# Fitting a nanobody to a charged surface

Charged side chains are comfortable in water, so a binder that covers them must offer good partners in return, while still fitting the greasy patches between them. That is the problem at this site on the RQC P-site tRNA stabilizing factor from Eubacterium, where lysines, arginines and glutamates mix with hydrophobic residues.

Target sequence: MRVDKFLKNARLIKRRTVGKAACDGGRIMINGKEAKPGSRLKVGDILTIAYGDGEQKIEVLELLEHAPKDKATEMYREL

Starting nanobody: EVQLVESGGGLVQAGGSLRLFCAASGFNVRNSPVAWLRQAPGKRREWVADINLFGTTNYADSVKDRFTISRDNAKNTVSLQMNSLKPEDTAIYFCARGLLNFDGAPLKEDDDYNYWGQGTQVTVSS

Folding the sequences together gives this model.
């Protein structure tokens, strides 16, 4: 699954274009390596998300192509 | 595991002040947008104020200059200072964690939030 689609489906961002903006700004890393919007994820990958004065890490748990709103938070865990 | 717990609600006279607190666990309040929304009886829930990813505060026009949102990163809390309260401010006040708005877009709709507290009642008597 593309990282921009994952971020949207997991309800971390509202639209894929927000994920593209985050990647283009160097804010997204996959397993320590800078991501592009089209970078692909697999279960167990670690996303680092940089913003403001900090960063957060999440682990990819599931890659749901059509995640219901109540299942979106099950796609990842916060580290 | 993410939880938001509101406190500080109660009954206050019109013209009075209250301070609401939102205690967060399972995430750092500096790492997500955090907002206050409110729901009056028979009305839709409405956005009141937020702190975005970049630390910028935003307010609904109806509360501007009367309410102040702030966060305490050390205590992992967000607060809402409410001054010059009116009976129209009577509502259940919810703390909510917002989606990551890297483009700075406003988070005004319920679908802009992925975690919610249980709410705290604020009642302003005339």
């Amino acid at each position: 699954m593309r990282v921009d689609k994952f971020l949207k489906n997991a309800r971390l961002i509202k639209r894929r274009t927000v994920g593209k903006a985050a990647c283009d700004g160097g804010r997204i890393m996959i397993n320590g390596k800078e991501a592009k919007p089209g970078s692909r994820l697999k279960v167990g990958d670690i996303l680092t998300i940089a913003y403001g004065d900090g960063e957060q890490k999440i682990e990819v748990l599931e890659l749901l192509e059509h995640a219901p709103k109540d299942k979106a938070t099950e796609m990842y865990r916060e580290l | 595991e993410v939880q938001l717990v509101e406190s500080g609600g109660g009954l206050v006279q019109a013209g009075g002040s209250l301070r609401l607190f939102c205690a967060a666990s399972g995430f750092n309040v500096r790492n997500s947008p955090v907002a206050w929304l409110r729901q009056a009886p028979g009305k839709r829930r409405e956005w009141v104020a937020d702190i975005n990813l970049f630390g910028t505060t935003n307010y609904a026009d109806s509360v501007k200059d009367r309410f102040t949102i702030s966060r305490d990163n050390a205590k992992n809390t967000v607060s809402l200072q409410m001054n010059s309260l009116k009976p129209e401010d009577t509502a259940i006040y919810f703390c909510a964690r917002g989606l990551l708005n890297f483009d700075g877009a406003p988070l005004k709709e319920d679908d802009d939030y992925n975690y919610w507290g249980q709410g705290t009642q604020v009642t302003v008597s005339s």

All structures and outcomes here are computed estimates of how well the interface fits, and none has been checked by experiment. Each step mutates the template, meaning the best nanobody so far. CDR1, CDR2 and CDR3 are its binding loops, and numbering runs sequentially along each chain, without an antibody scheme.

## Step 1: Positions 102 and 103

Problem: In CDR3, Phe102 nestles among the target's Ile13, Val18, Ala22, Arg27, Ile49 and Tyr51, while Asp103 grazes Val18. What happens with tyrosine in place of Phe102 and methionine in place of Asp103?

Solution: Computed binding drops sharply, and no reliable bound arrangement emerges. Burying a hydroxyl in this mostly greasy pocket may be costly, though the methionine could also be responsible.

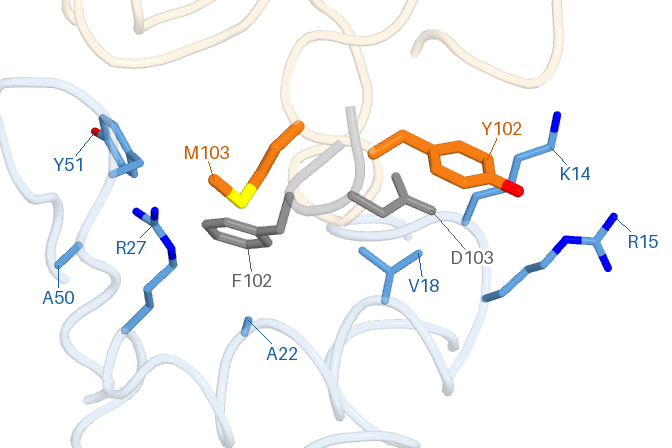
Tyrosine in place of Phe102 and methionine in place of Asp103, overlaid on the template's pose near target Val18, Ala22 and Tyr51, with old side chains gray, new ones orange and target residues blue. Here and below, any dashes link polar atoms that lie close in one sampled model; the text goes by what most predictions agree on, which may be fewer bonds.

## Step 2: Positions 30 and 100

Problem: Arg30 in CDR1 brushes target Tyr51 and Asp53. Leu100 in CDR3 lies against target Leu12 and Ile49, pairing backbones with Leu12. How do lysine in place of Arg30 and methionine in place of Leu100 fare?

Solution: The variant scores below the template and cannot be placed with confidence. Flexible methionine may fill leucine's niche less snugly.

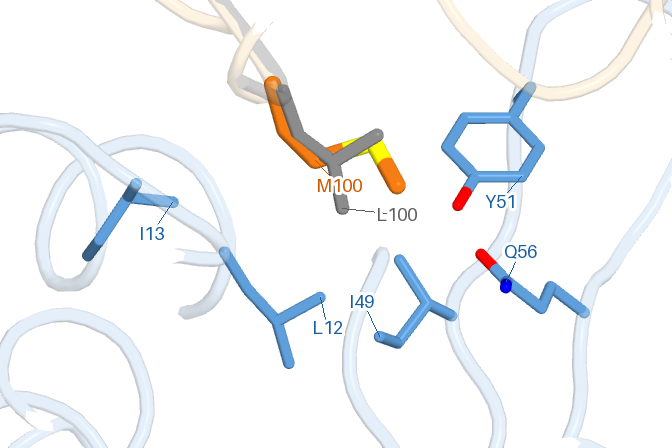
Methionine in place of Leu100, beside target Leu12 and Ile49.

## Step 3: Positions 97 and 112

Problem: CDR3 makes salt bridges from Arg97 to target Glu78 and from Asp112 to target Lys14. What follows from methionine in place of Arg97 and serine in place of Asp112?

Solution: The pair is expected to hurt badly. No convincing complex forms, plausibly because neutral side chains cannot sustain either bridge.

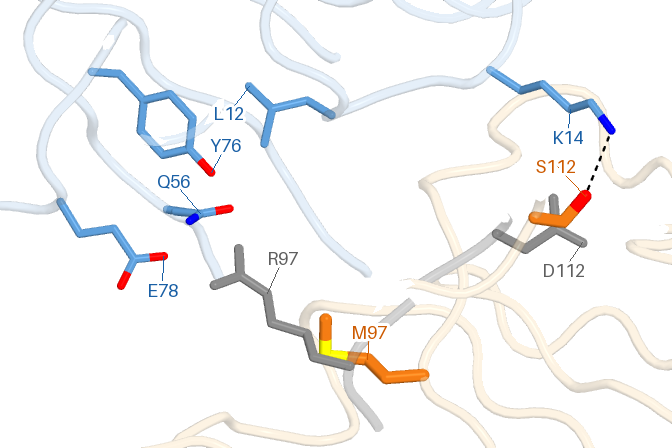
Methionine in place of Arg97 and serine in place of Asp112, with target Glu78 and Lys14.

## Step 4: Positions 99 and 114

Problem: In CDR3, Leu99 rests along the target loop from Arg11 to Lys14, and Asn114 hydrogen-bonds to that arginine's backbone. What about tyrosine in place of Leu99 and aspartate in place of Asn114?

Solution: The modelled interface improves greatly, and this becomes the template. Tyr99 lies against target Arg11, Ile13 and Lys14, while Asp114 forms a salt bridge with target Arg11 and a backbone hydrogen bond to Lys69. A broad ring and a negative charge probably suit these long, basic side chains, though neither mutation is tested alone.

The nanobody also shifts. Its Val2 reaches target Thr73, its Asn28 engages target Glu78 as Arg97 lets go, and its Asn31 loses packing and a backbone hydrogen bond to target Tyr51.

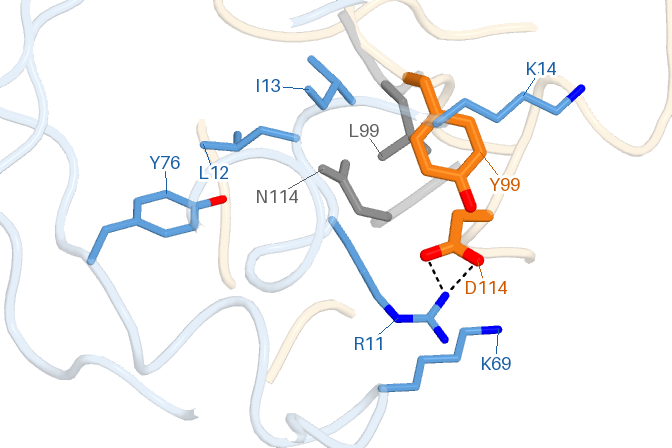
Tyrosine in place of Leu99 and aspartate in place of Asn114, with target Arg11, Lys14 and Lys69.

## Step 5: Positions 97 and 114

Problem: Arg97 now hydrogen-bonds to the backbone of target Arg11, whose charge pairs with the nanobody's Asp114. What do threonine in place of Arg97 and tryptophan in place of Asp114 do?

Solution: The variant is predicted to bind far worse. The pose shifts, Thr97 finds no lasting partner, and Trp114 touches target Arg11 and Lys69 without a salt bridge. Bulk seems a poor substitute for the lost polar contacts.

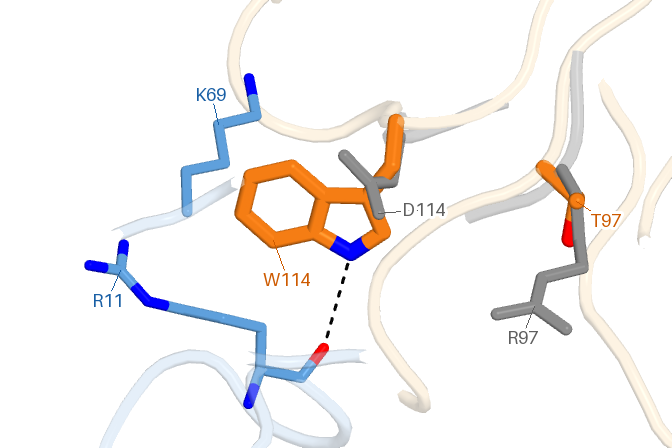
Threonine in place of Arg97 and tryptophan in place of Asp114 near target Arg11 and Lys69, with the template overlaid on the new pose.

## Step 6: Positions 57 and 99

Problem: Thr57 in CDR2 has no consistent contact, whereas Tyr99 covers target Arg11, Ile13 and Lys14. What comes of isoleucine in place of both Thr57 and Tyr99?

Solution: Computed binding falls steeply, leaving the pose uncertain. The lost ring is the likelier cause, since only that position was steadily touching the target.

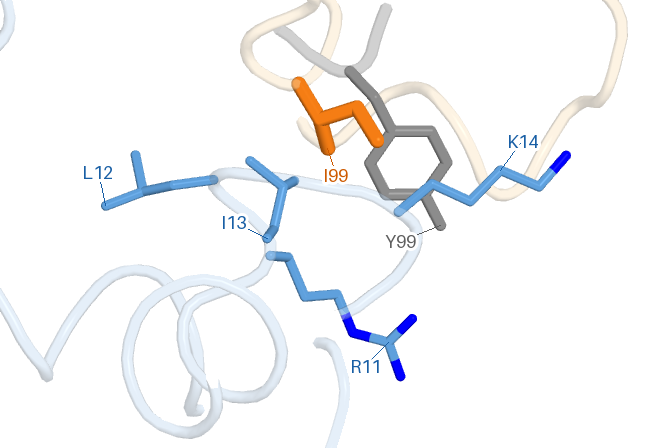
Isoleucine in place of Tyr99, beside target Arg11 through Lys14.

## Step 7: Positions 31 and 53

Problem: Asn31 in CDR1 hydrogen-bonds to target Tyr51, Gln56 and Glu78, and Leu53 in CDR2 leans on that tyrosine. How do phenylalanine in place of Asn31 and aspartate in place of Leu53 compare?

Solution: The modelled interface deteriorates. Both new residues still touch target Tyr51, but Phe31 loses target Glu78. Asparagine's side-chain hydrogen bonds may be missed, as may leucine's greasy surface.

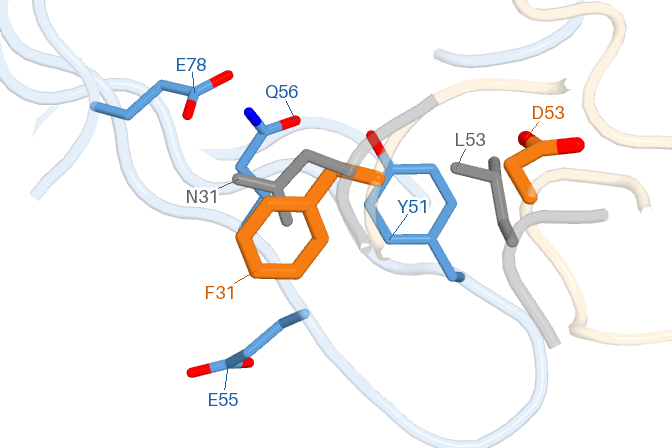
Phenylalanine in place of Asn31 and aspartate in place of Leu53, with target Tyr51, Gln56 and Glu78.

## Step 8: Positions 111 and 112

Problem: In this template, CDR3's Asp111 and Asp112 both form salt bridges with target Lys14. What is the effect of glycine in place of Asp111 and glutamate in place of Asp112?

Solution: Computed binding goes down. Glu112 keeps its bridge, but Gly111 retains only a backbone hydrogen bond. Losing that side chain, or loosening the loop, could explain the decline.

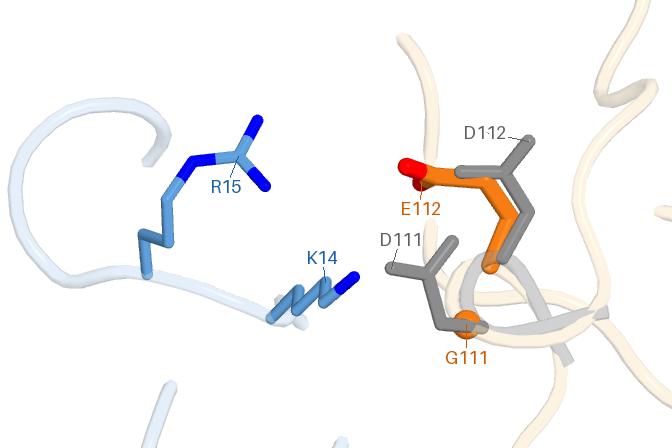
Glycine in place of Asp111 and glutamate in place of Asp112, near target Lys14 and Arg15.

## Step 9: Positions 102 and 111

Problem: Phe102 sits among target Val18, Ala22, Arg27 and Ile49, and Asp111 holds target Lys14. What happens with leucine in place of Phe102 and tryptophan in place of Asp111?

Solution: This design scores far below the template. Leu102 still occupies the pocket, but Trp111 hardly reaches target Lys14, which suggests that the lost polar contact contributes.

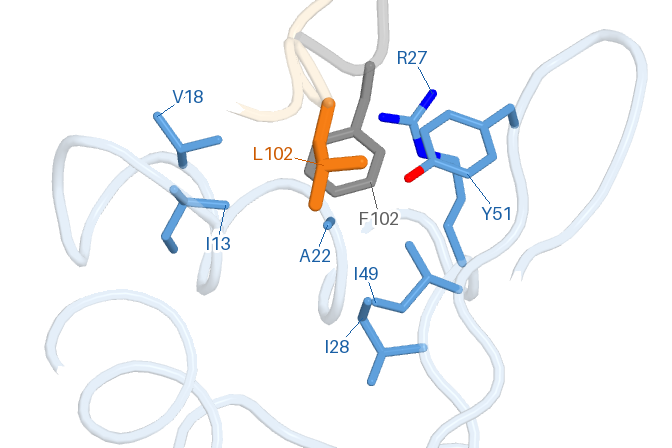
Leucine in place of Phe102, among target Ile13, Val18, Ala22 and Ile49.

## Step 10: Positions 53 and 102

Problem: Leu53 touches target Tyr51, and Phe102 fills the pocket around target Val18. What about isoleucine in place of both Leu53 and Phe102?

Solution: Predicted binding is much worse. Both isoleucines make ample contact, so local packing does not explain the result. Elsewhere, the nanobody's Asn31 and Arg97 lose hydrogen bonds to target Gln56 and Arg11, respectively.

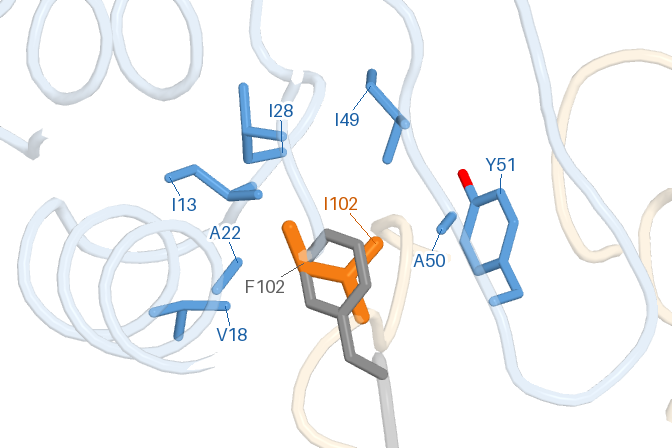
Isoleucine in place of Phe102, among target Val18, Ala22, Ile49 and Tyr51.

## Step 11: Positions 26 and 31

Problem: In CDR1, Gly26 has no regular partner, while Asn31 links target Tyr51, Gln56 and Glu78. How do serine in place of Gly26 and glutamine in place of Asn31 fare?

Solution: They are expected to hurt considerably. Ser26 skims target Thr73, and Gln31 keeps only target Glu78. Glutamine carries the same amide as asparagine, but its extra carbon may push that group out of position.

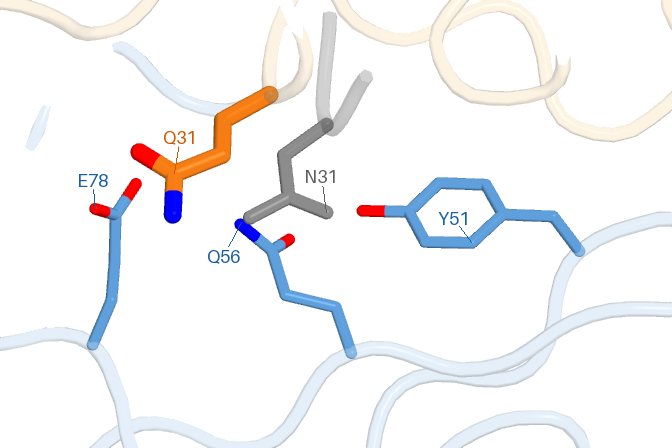
Glutamine in place of Asn31, with target Tyr51, Gln56 and Glu78.

## Step 12: Positions 99 and 111

Problem: Tyr99 lies along the target's basic loop, where the nanobody's Asp111 bonds to target Lys14. What follows from phenylalanine in place of Tyr99 and proline in place of Asp111?

Solution: The modelled interface deteriorates markedly. Phe99 keeps tyrosine's partners, whereas Pro111 scarcely meets the lysine. Proline, which is nonpolar and constrains the backbone, is the stronger suspect.

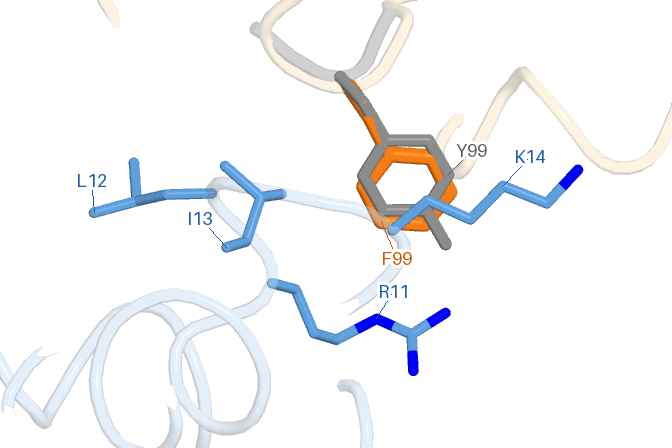
Phenylalanine in place of Tyr99, against target Arg11, Ile13 and Lys14.

## Step 13: Positions 28 and 99

Problem: Asn28 in CDR1 hydrogen-bonds to target Glu78, and Tyr99 contacts target Arg11, Ile13 and Lys14. What do threonine in place of Asn28 and leucine in place of Tyr99 do?

Solution: Computed binding plunges, and the model settles on no dependable pose. Returning to leucine may remove a flat surface that the shifted nanobody relies on, though this step cannot separate the two mutations.

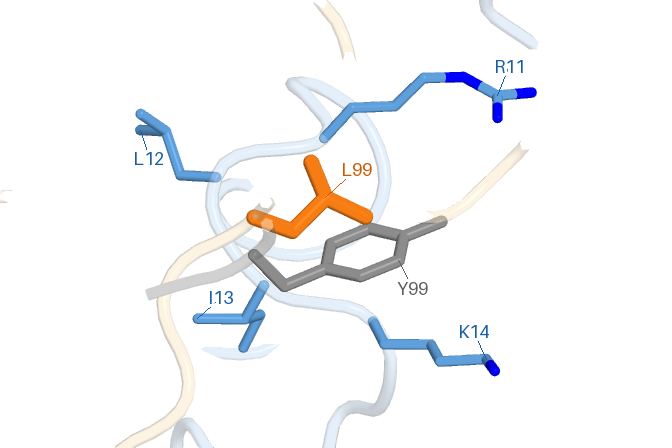
Leucine in place of Tyr99, beside target Arg11 through Lys14.

## Step 14: Positions 53 and 97

Problem: Leu53 rests on target Tyr51, and Arg97 bonds to the backbone of target Arg11. What comes of glycine in place of Leu53 and tyrosine in place of Arg97?

Solution: The variant is predicted to bind far worse. Without a trustworthy pose the cause is unclear, but glycine removes packing surface and tyrosine lacks arginine's flexible reach.

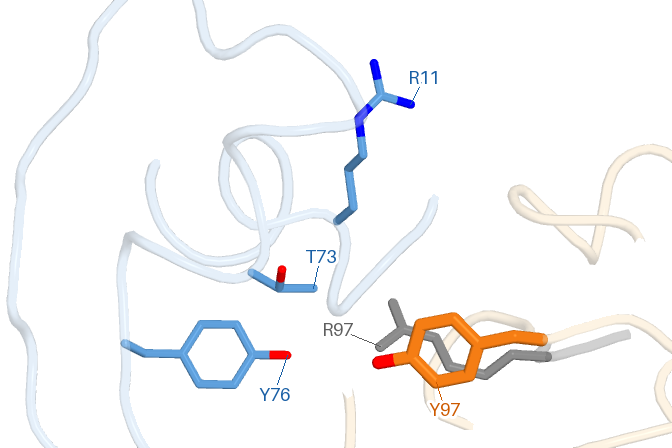
Tyrosine in place of Arg97, near target Arg11, Thr73 and Tyr76.

## Step 15: Positions 99 and 115

Problem: Tyr99 covers the target's basic loop, and CDR3's Tyr115 touches target Lys69 and hydrogen-bonds to its backbone. How do histidine in place of Tyr99 and phenylalanine in place of Tyr115 compare?

Solution: The pair scores far below the template, with no clear docking position. Histidine's smaller ring may cover the loop poorly, and phenylalanine has no hydroxyl to donate a hydrogen bond.

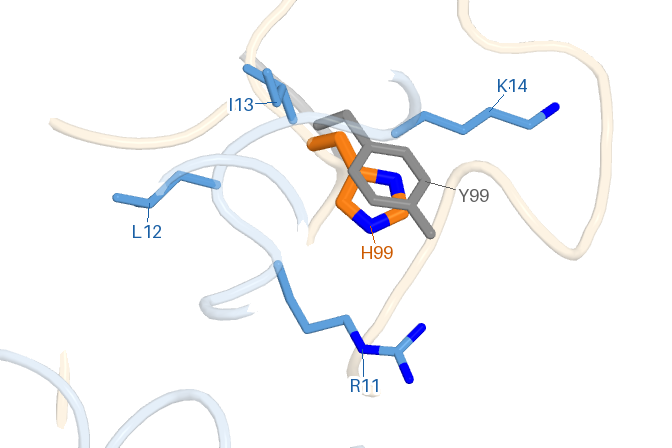
Histidine in place of Tyr99, beside target Arg11, Ile13 and Lys14.

## Step 16: Positions 28 and 111

Problem: Asn28 hydrogen-bonds to target Glu78, and Asp111 forms a salt bridge with target Lys14. What happens with threonine in place of Asn28 and serine in place of Asp111?

Solution: Computed binding goes up, and both mutations join the template. Thr28 preserves the hydrogen bonds to the glutamate. Ser111 holds the lysine through backbone and side chain, while neighboring Asp112 still supplies a negative charge.

The contacts do not clearly explain the gain, but they suggest that a small polar residue suffices at 111. The result also points to Leu99 as the trouble in step 13.

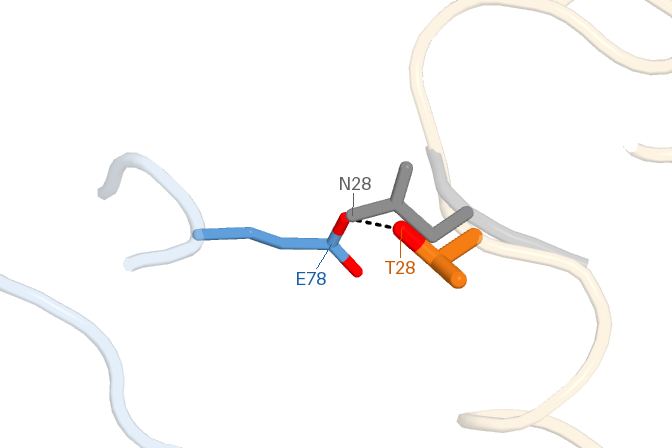
Threonine in place of Asn28, next to target Glu78.

## Step 17: Positions 100 and 115

Problem: Leu100 fits against target Leu12 and Ile49, and Tyr115 bonds to the backbone of target Lys69. What about isoleucine in place of Leu100 and phenylalanine in place of Tyr115?

Solution: Together they are expected to hurt. Ile100 keeps its backbone pairing but loses its packing, perhaps because it branches closer to the main chain. Phe115 touches target Arg11, Lys69 and Thr73 but gives up the hydrogen bond.

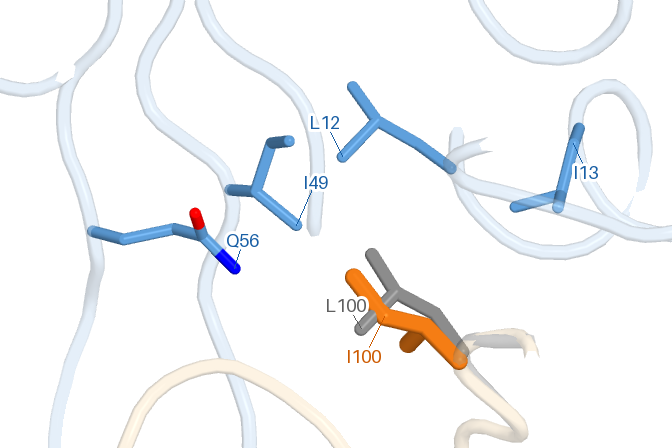
Isoleucine in place of Leu100, near target Leu12 and Ile49.

## Step 18: Positions 54 and 111

Problem: Phe54 in CDR2 covers target Tyr51 and Gly52, and Ser111 hydrogen-bonds to target Lys14. What is the effect of valine in place of Phe54 and threonine in place of Ser111?

Solution: This variant is predicted to bind worse. The smaller Val54 no longer reaches the glycine, and Thr111 loses the backbone hydrogen bond to the lysine. Either loss could matter.

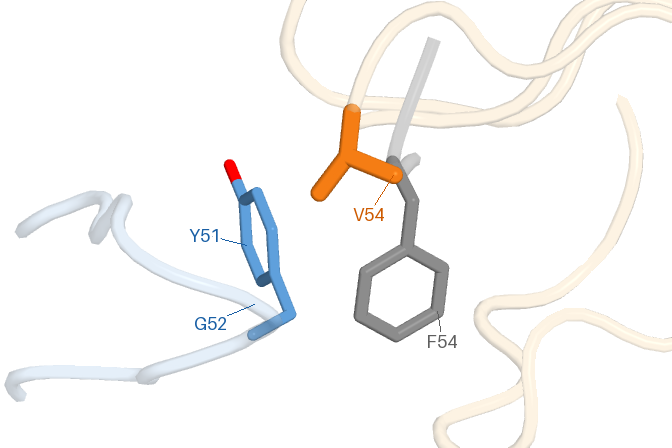
Valine in place of Phe54, beside target Tyr51 and Gly52.

## What this target wants

The best design comes from step 16 and scores far above the start, although its predicted interface is only moderately confident. It carries threonine in place of Asn28, tyrosine in place of Leu99, serine in place of Asp111 and aspartate in place of Asn114.

Final sequence: EVQLVESGGGLVQAGGSLRLFCAASGFTVRNSPVAWLRQAPGKRREWVADINLFGTTNYADSVKDRFTISRDNAKNTVSLQMNSLKPEDTAIYFCARGYLNFDGAPLKEDSDYDYWGQGTQVTVSS

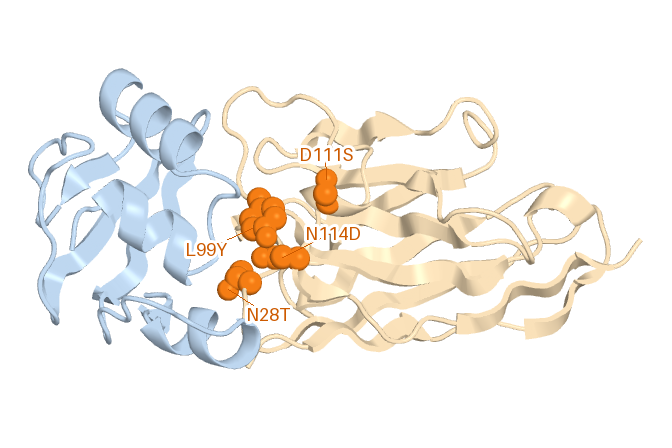
The final complex, with the target pale blue, the nanobody pale orange and side chains that differ from the start as orange spheres.

Because the mutations come in pairs, preferences at single positions are inferences. Around the target's Arg11, Lys14 and Lys69, the predictions favor a CDR3 with tyrosine at 99, aspartates at 112 and 114, a small serine at 111, and Arg97 and Tyr115 donating hydrogen bonds to the target backbone.

For the hydrophobic surface, they favor the nanobody's Leu100 and Phe102 near target Ile49, and its Leu53 and Phe54 over target Tyr51. Facing target Glu78, they favor short polar residues in CDR1, namely Thr28 and Asn31.

The predictions argue against tryptophan, proline or glycine at 111, aliphatic replacements for Tyr99, and longer side chains at 31. Even conservative swaps at 100 and 102 appear only in designs with poorer computed binding, so shape seems to matter there as much as greasiness.